# Exploring a nanobody's interface with a DUF4160 protein

Our target is a DUF4160 domain-containing protein from Clostridium.

Target sequence: MGELFRLYDFKVCMYNGDTDKHKEPHFHVYTNNGKSATISVSTGKILSGELDRKTLKIIQSILLKNKELFWDRWNNAVAFKKINRIDIKG

Starting nanobody, numbered sequentially along the chain: QVQLQESGGGLVQPGGSLRLSCAASGSTSSIDNMGWYRQPPGKQREWVATILSSGSTYYADSVKGRFAISRDNAKNTVYLQMNDLKPEDTAVYYCNATIYFRESWGQGTQVTVSS

Structure prediction before any mutation:
């Protein structure tokens, strides 16, 4: 599993290989209360699933501040390379 | 607001090349990234390539090594050089730009690889 980071009550992951379900760069968010969502790297929008509004806003802020890192990790994921963690400070 | 206009589509034989252009106008200084998506006949729109404001480029696996995205900042224009074209590359190609998390889309340009 390619965990990028954990913060507060959620974790963010990317996985090697594409899925047929989403035809654009994406990552997954999992929360301690059992919610999960797939988020577009490009737009920050929920592609599937659901998140609390507070969690989504935090994710979008992190994505905007770290765009290059998320895109680089996606590039590694589709190339079946090691997906290194992102050093995020909360 | 950003307006996007694509050009350069057309009919080409397998193995041929085309260069698409996407000119951006309006509030272009706030664009986060620009890219290309395509919609093959009867299928969902799919991501093709993206160039960040930093110049970093990213590609869908199906086009790596054949397509190259580039940008002319002076003209606010993004290009997609498409080489070694295949029948499966047939699609309407859309230019996309993002500002924060808002998207702007062009009208699309048809690329047909006849075989």
């Amino acid at each position: 599993m390619g965990e990028l980071f954990r913060l507060y009550d959620f974790k963010v992951c990317m996985y090697n290989g594409d899925t047929d379900k989403h035809k654009e760069p994406h990552f997954h968010v999992y929360t301690n209360n059992g919610k999960s969502a797939t988020i577009s790297v490009s737009t920050g929008k929920i592609l599937s699933g659901e998140l609390d509004r507070k969690t989504l806003k935090i994710i979008q802020s992190i994505l905007l501040k770290n765009k290059e890192l998320f895109w680089d990790r996606w590039n590694n994921a589709v190339a079946f390379k090691k997906i290194n963690r992102i050093d995020i400070k909360g | 607001q950003v307006q996007l206009q694509e050009s350069g589509g057309g009919l080409v034989q397998p193995g041929g090349s085309l260069r698409l252009s996407c000119a951006a106008s309006g509030s272009t200084s706030s664009i986060d990234n620009m890219g290309w998506y395509r919609q093959p006949p009867g299928k969902q729109r799919e991501w093709v390539a993206t160039i960040l404001s930093s110049g970093s480029t990213y590609y869908a696996d199906s086009v790596k090594g054949r397509f190259a995205i580039s940008r002319d900042n002076a003209k606010n224009t993004v290009y997609l050089q498409m080489n070694d074209l295949k029948p499966e590359d047939t699609a309407v190609y859309y230019c996309n730009a993002t500002i924060y998390f808002r998207e702007s889309w062009g009208q699309g340009t048809q690329v047909t690889v006849s075989s």

Every structure and outcome here is a computed prediction, untested by experiment.

## T50M/L52Y/F101I

Introducing T50M/L52Y/F101I into the binder sharply lowers its predicted affinity for the target. In the starting binder, Thr50 and Leu52 of the CDR2 loop lie against target Trp71, and Leu52 also meets target Glu68. Over in CDR3, Phe101 covers target Thr43, Gly44, Gln60 and Leu63.

The variant cannot be placed reliably on the target. Enlarging the CDR2 side chains while shrinking the CDR3 one may spoil the fit, but we cannot single out a replacement. The starting sequence remains our working design.

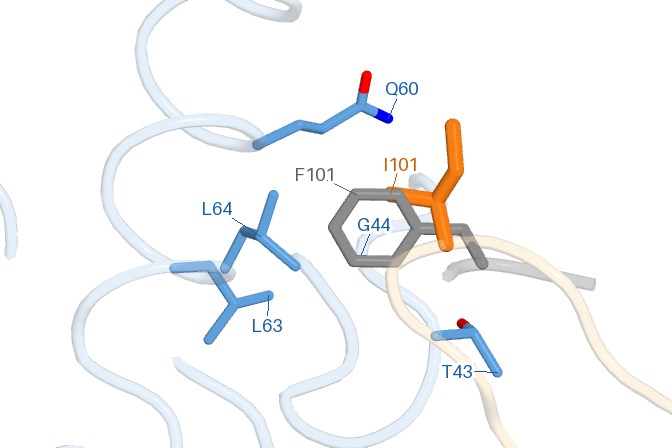
F101I beside target Thr43, Gly44, Gln60, Leu63 and Leu64, with the old side chain gray, the new one orange and target residues blue. In every panel, a dashed line is a polar contact in that particular model; some don't hold up in repeat predictions, and the text doesn't count them.

## N33D

The modelled interface after N33D is plausibly less stable. Binder Asn33, in CDR1, only grazes target Ser42. Aspartate adds a negative charge and forms a salt bridge with target Lys67, but its neighbor, binder Asp32, loses its own bridge to that lysine. So we have traded one ion pair for another, apparently on poorer terms, and we keep Asn33.

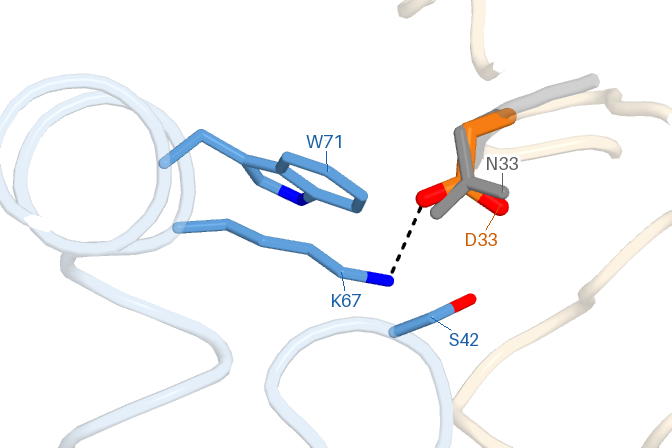
N33D with target Ser42, Lys67 and Trp71.

## F101L

Per the model, binding after F101L moves upward relative to the working design. Like the phenylalanine, binder Leu101 rests against target Thr43 and Gln60, but it exchanges target Gly44 and Leu63 for Leu64. A branched aliphatic side chain may fit this partly hydrophobic patch better than a flat ring does. We carry F101L forward.

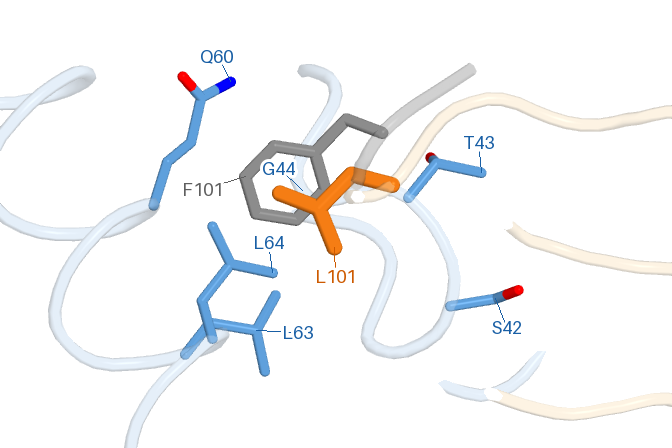
F101L among target Thr43, Gly44, Gln60, Leu63 and Leu64.

## S54T/L101S

Introducing S54T/L101S lowers the predicted affinity. Binder Ser54 hydrogen-bonds to target Glu68, which threonine hardly reaches. Ser101 gives up the leucine's contacts and lies against target Lys45, making a backbone hydrogen bond. Elsewhere, binder Asp32 loses its packing against target Lys67, and binder Tyr58 its hydrogen bond to target Asp72.

Lost hydrophobic contact is a likely cost, though either replacement could contribute. We keep neither.

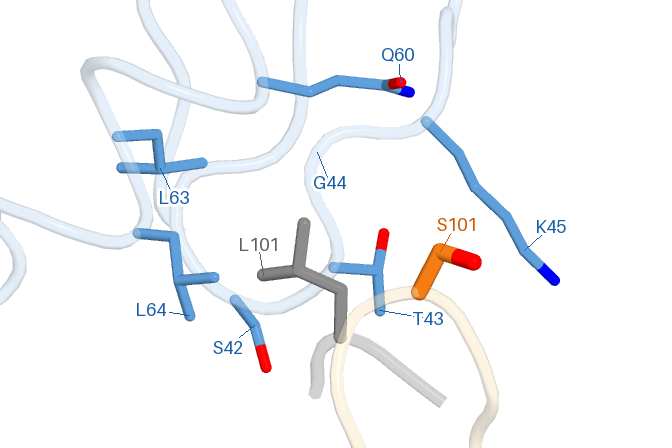
L101S with target Thr43, Lys45, Gln60 and Leu64.

## Y59S

After Y59S, the predicted interface is plausibly as stable as before. Binder position 59 is in CDR2, yet neither tyrosine nor serine makes lasting contact with the target, which probably explains why the ring can go. The working design retains Tyr59.

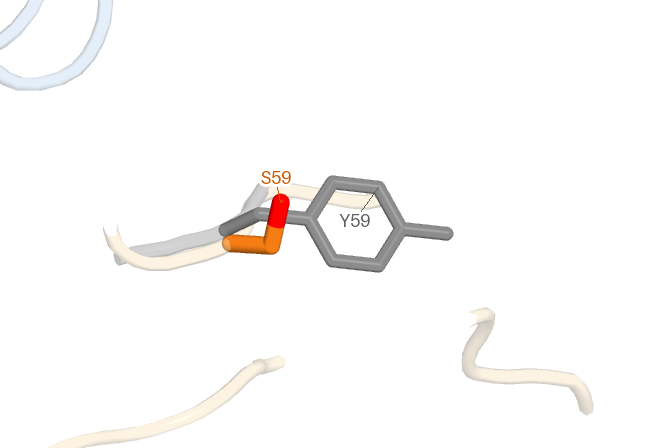
Y59S, with no target residue near enough to be drawn.

## S54K

Modelled binding after S54K moves neither up nor down to any real extent. The binder loses the serine's hydrogen bond to target Glu68. You might expect a salt bridge in its place, but the lysine only brushes that glutamate. Perhaps the hydrogen bond is dispensable, or loose attraction between the charges compensates. We stay with Ser54.

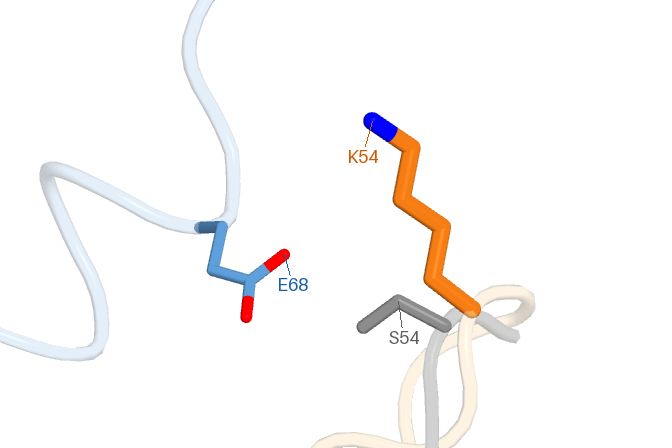
S54K next to target Glu68.

## Y100W

Introducing Y100W keeps the predicted affinity about where it is. In the working design, Tyr100 of CDR3 makes only glancing contact with target Leu64, and tryptophan does no more. Binder Asp32 also stops packing against target Lys67. The larger ring seems to find nothing extra to cover, so Tyr100 stays.

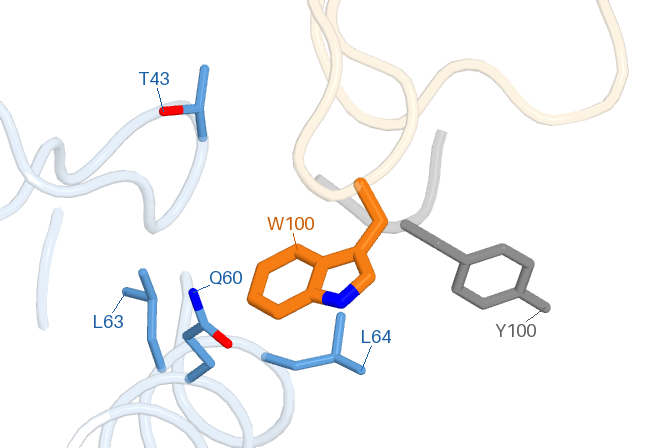
Y100W near target Thr43, Gln60, Leu63 and Leu64.

## S56V

The computed interface after S56V is plausibly less stable. Binder Ser56, in CDR2, hydrogen-bonds to target Glu68. Valine has no hydroxyl to offer that carboxylate and scarcely meets it. Because this step changes a single residue, it gives us good reason to think the polar contact matters. We retain Ser56.

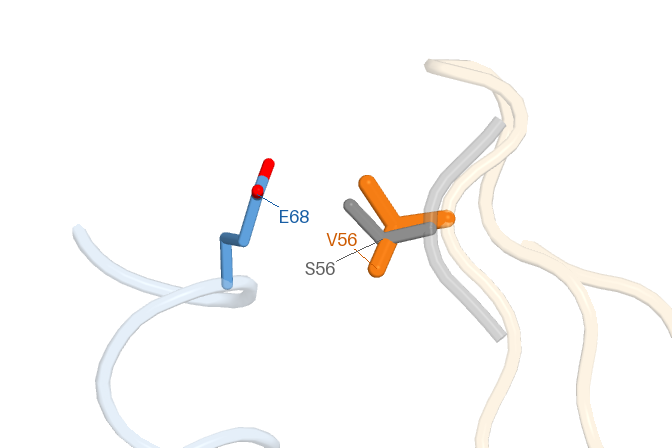
S56V next to target Glu68.

## D32E

Per the model, D32E leaves binding roughly level with the working design. Binder Asp32 both lies against target Lys67 and forms a salt bridge with it. Glutamate, a methylene longer, preserves the bridge without the packing. That suggests charge counts for more than exact shape here. We continue with Asp32.

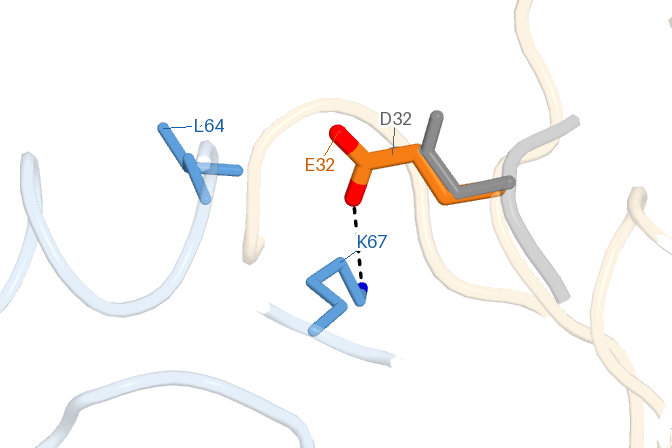
D32E with target Leu64 and Lys67.

## D32K/L52F

Introducing D32K/L52F lowers the expected affinity. Binder Lys32 puts a positive charge near target Lys67, and the salt bridge disappears. Binder Phe52 keeps the leucine's contacts with target Glu68 and Trp71.

The effects spread, too. Binder Tyr100 gains a backbone hydrogen bond to target Lys67, but binder Trp47 parts from target Glu24, binder Leu101 parts from target Leu64, and binder Tyr58 loses its hydrogen bond to target Asp72. Charge reversal is the natural suspect, although this step does not isolate it. Both replacements are dropped.

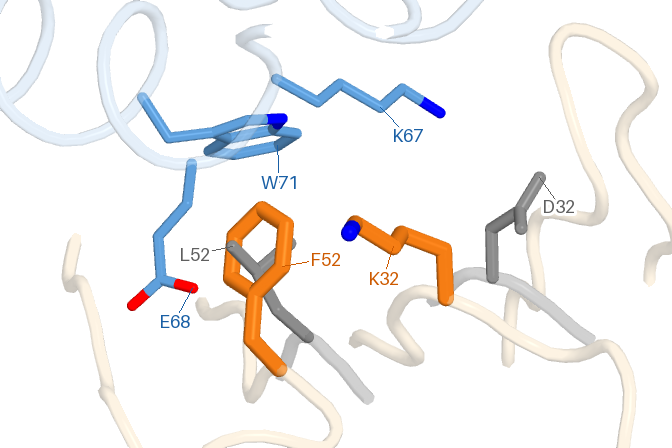
L52F and D32K with target Lys67, Glu68 and Trp71.

## T50D/L52I/Y58W

The modelled interface after T50D/L52I/Y58W is plausibly far less stable. Binder Thr50, Leu52 and Tyr58 all gather around target Trp71. Tyr58 also contacts target Asp72 and Asn75, hydrogen-bonding to the aspartate.

No dependable complex emerges for the variant, so we can only reason from chemistry. A charge against the indole, a shifted branch point and the loss of the tyrosine hydroxyl could each disturb this cluster. The working design is unchanged.

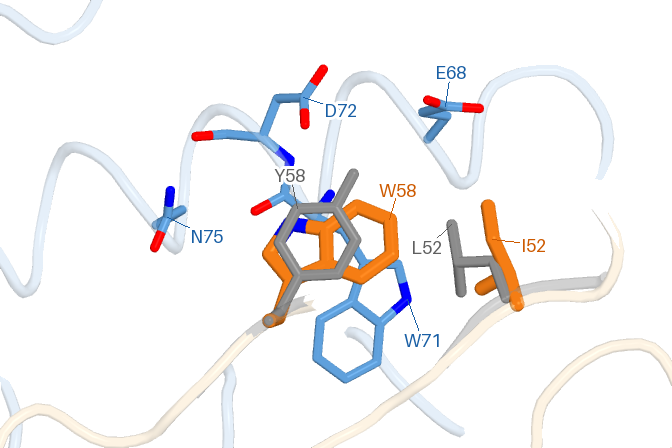
Y58W and L52I, laid onto the earlier design's pose, with target Glu68, Trp71, Asp72 and Asn75.

## N33E/Y100I

Predicted binding after N33E/Y100I moves strongly upward. Binder Asn33 only skims target Trp71 in the working design. Glu33 nestles against target Ser42 and Trp71, hydrogen-bonds to both, and forms a salt bridge with target Lys67. Binder Asp32 loses its packing and bridge to that lysine, while binder Ile100, like the tyrosine, hardly engages target Leu64.

Recall that Asp33 also took over the bridge, with a worse result. Glutamate's extra length may be what lets it reach the hydrogen-bonding partners as well. The contacts point to Glu33, but we cannot exclude a contribution from Ile100. Both join Leu101 in the working design.

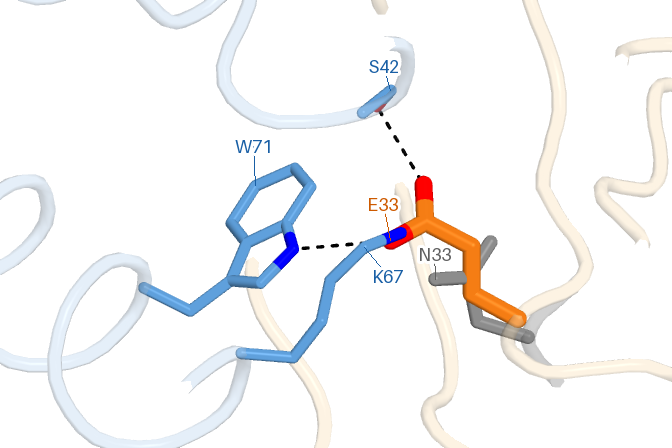
N33E with target Ser42, Lys67 and Trp71.

## S54F/L101V

Introducing S54F/L101V greatly lowers the predicted affinity. In the working design, Ser54 bonds to target Glu68, and Leu101 now spans target Thr43, Gln60, Leu63 and Leu64. The variant's position on the target is too uncertain for us to read contacts. Since S54K shed the same hydrogen bond at little cost, the phenyl ring's bulk or valine's shorter reach seems a likelier cause. Neither replacement is kept.

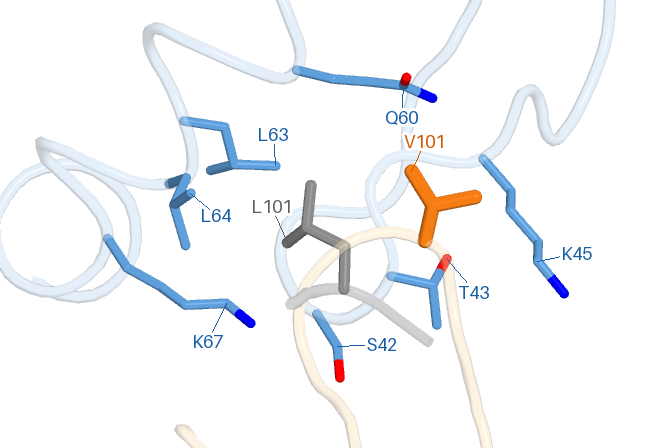
L101V among target Thr43, Gln60, Leu63 and Leu64.

## T50M

After T50M, the computed interface is plausibly as stable as before. Methionine lies against target Trp71, as threonine does. Elsewhere, binder Lys64 gains a hydrogen bond to target Asn75, while binder Glu103 loses its salt bridge to target Lys45.

So a longer, uncharged side chain can fit here. That shifts suspicion in our first step toward L52Y or F101I, though the surrounding sequence has changed since then. We keep Thr50.

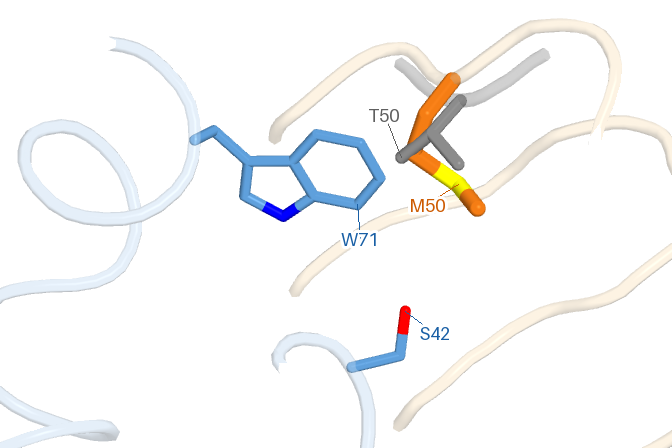
T50M with target Ser42 and Trp71.

## S56D/L101I

Per the model, binding after S56D/L101I moves steeply downward. Binder Ser56 offers a hydroxyl to target Glu68, where aspartate would bring a repelling charge. Isoleucine branches closer to the backbone than binder Leu101 does, and may sit less well against target Leu63 and Leu64. With no trustworthy structure for the variant, both ideas remain conjecture, and we set the pair aside.

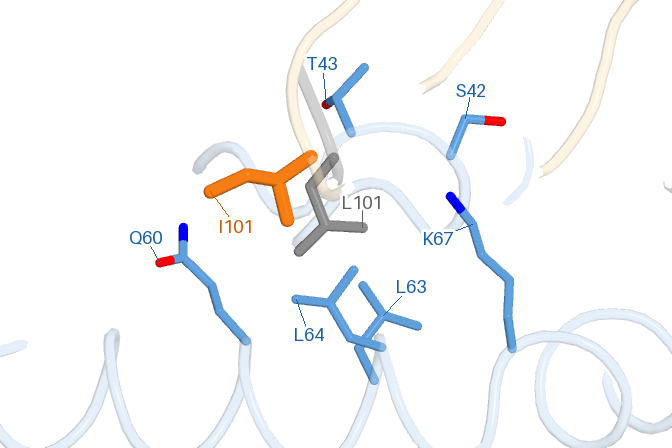
L101I among target Thr43, Gln60, Leu63 and Leu64.

## L52Y/I100F/L101H

Introducing L52Y/I100F/L101H lowers the expected affinity by a wide margin. Each replacement swaps an aliphatic binder side chain for a ring: Leu52 against target Glu68 and Trp71, Ile100 at the edge of target Leu64, and Leu101 in the patch around target Leu63. Again, the complex is not convincingly placed. Crowding could be responsible, as could a polar histidine among the target's leucines. The working design stands.

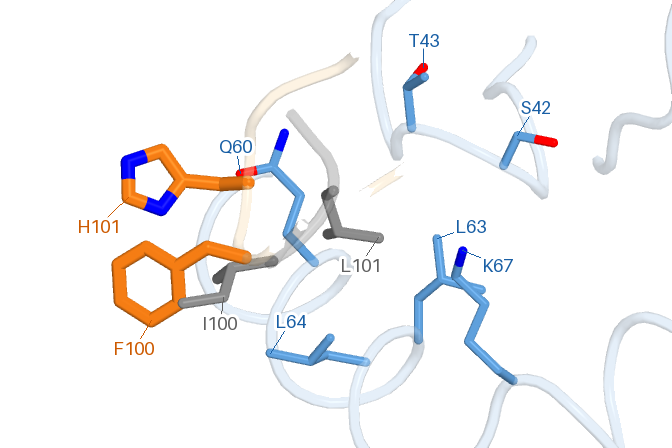
L101H and I100F, laid onto the earlier design's pose, with target Thr43, Gln60, Leu63 and Leu64.

## S30G/T98V/I100R

The predicted interface after S30G/T98V/I100R is plausibly more stable. Binder position 30, in CDR1, has no persistent target contact before or after. In CDR3, Thr98 lightly brushes target Ser42, Thr43 and Lys67, and valine still grazes the serine and lysine.

Binder Arg100, however, settles against target Leu64, which isoleucine hardly reached, perhaps using the hydrocarbon stretch of its long side chain. Binder Asp32 also recovers its salt bridge to target Lys67. We cannot divide the credit, and all three replacements go forward.

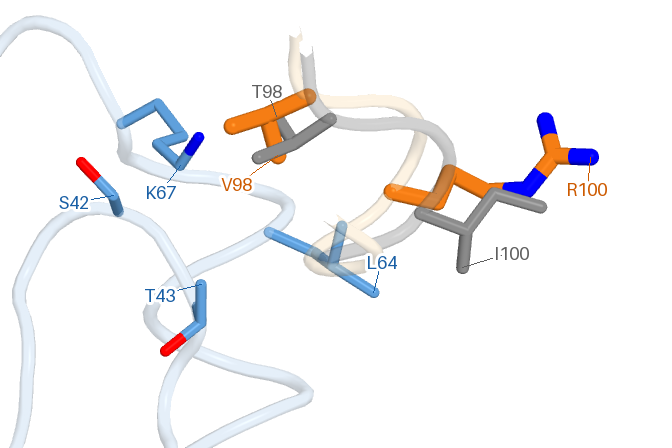
T98V and I100R with target Ser42, Thr43, Leu64 and Lys67.

## The final design: S30G/N33E/T98V/Y100R/F101L

This is our best design overall. Its modelled interface is confident, and it is predicted to bind far better than the starting nanobody.

Final sequence: QVQLQESGGGLVQPGGSLRLSCAASGSTSGIDEMGWYRQPPGKQREWVATILSSGSTYYADSVKGRFAISRDNAKNTVYLQMNDLKPEDTAVYYCNAVIRLRESWGQGTQVTVSS

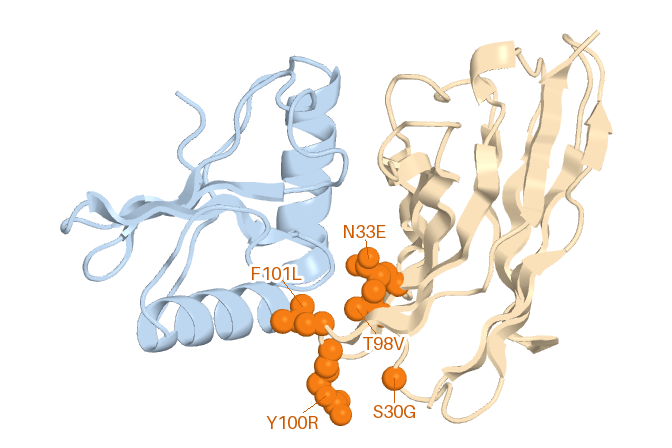
The whole final complex, with the target pale blue, the binder pale orange and side chains that differ from the start as orange spheres.

So what does this target want from a binder? In CDR1, the predictions favor negative charge facing target Lys67. Aspartate or glutamate serves at binder position 32, while position 33 favors glutamate, which also reaches target Ser42 and Trp71.

In CDR2, they favor uncharged side chains around target Trp71: threonine or methionine at 50, with Leu52 and Tyr58. Small hydroxyl-bearing residues suit target Glu68, with binder Ser56 apparently mattering more than Ser54. In CDR3, they favor Leu101 against target Thr43, Gln60, Leu63 and Leu64, and accommodate Arg100 alongside it.

Other binder residues take part but go untested here. Glu103 pairs with target Lys45, and framework Trp47 makes a backbone hydrogen bond to target Lys23 while lying against target Glu24, Pro25, Trp71 and Trp74.

As for what to avoid, single replacements argue against Asp33 and Val56 in the binder. The case against Lys32, Asp50, Phe54, Asp56, Trp58, replacing Leu52, or putting serine, valine, isoleucine or histidine at 101 is less direct, because each appears only in combinations that the predictions disfavor.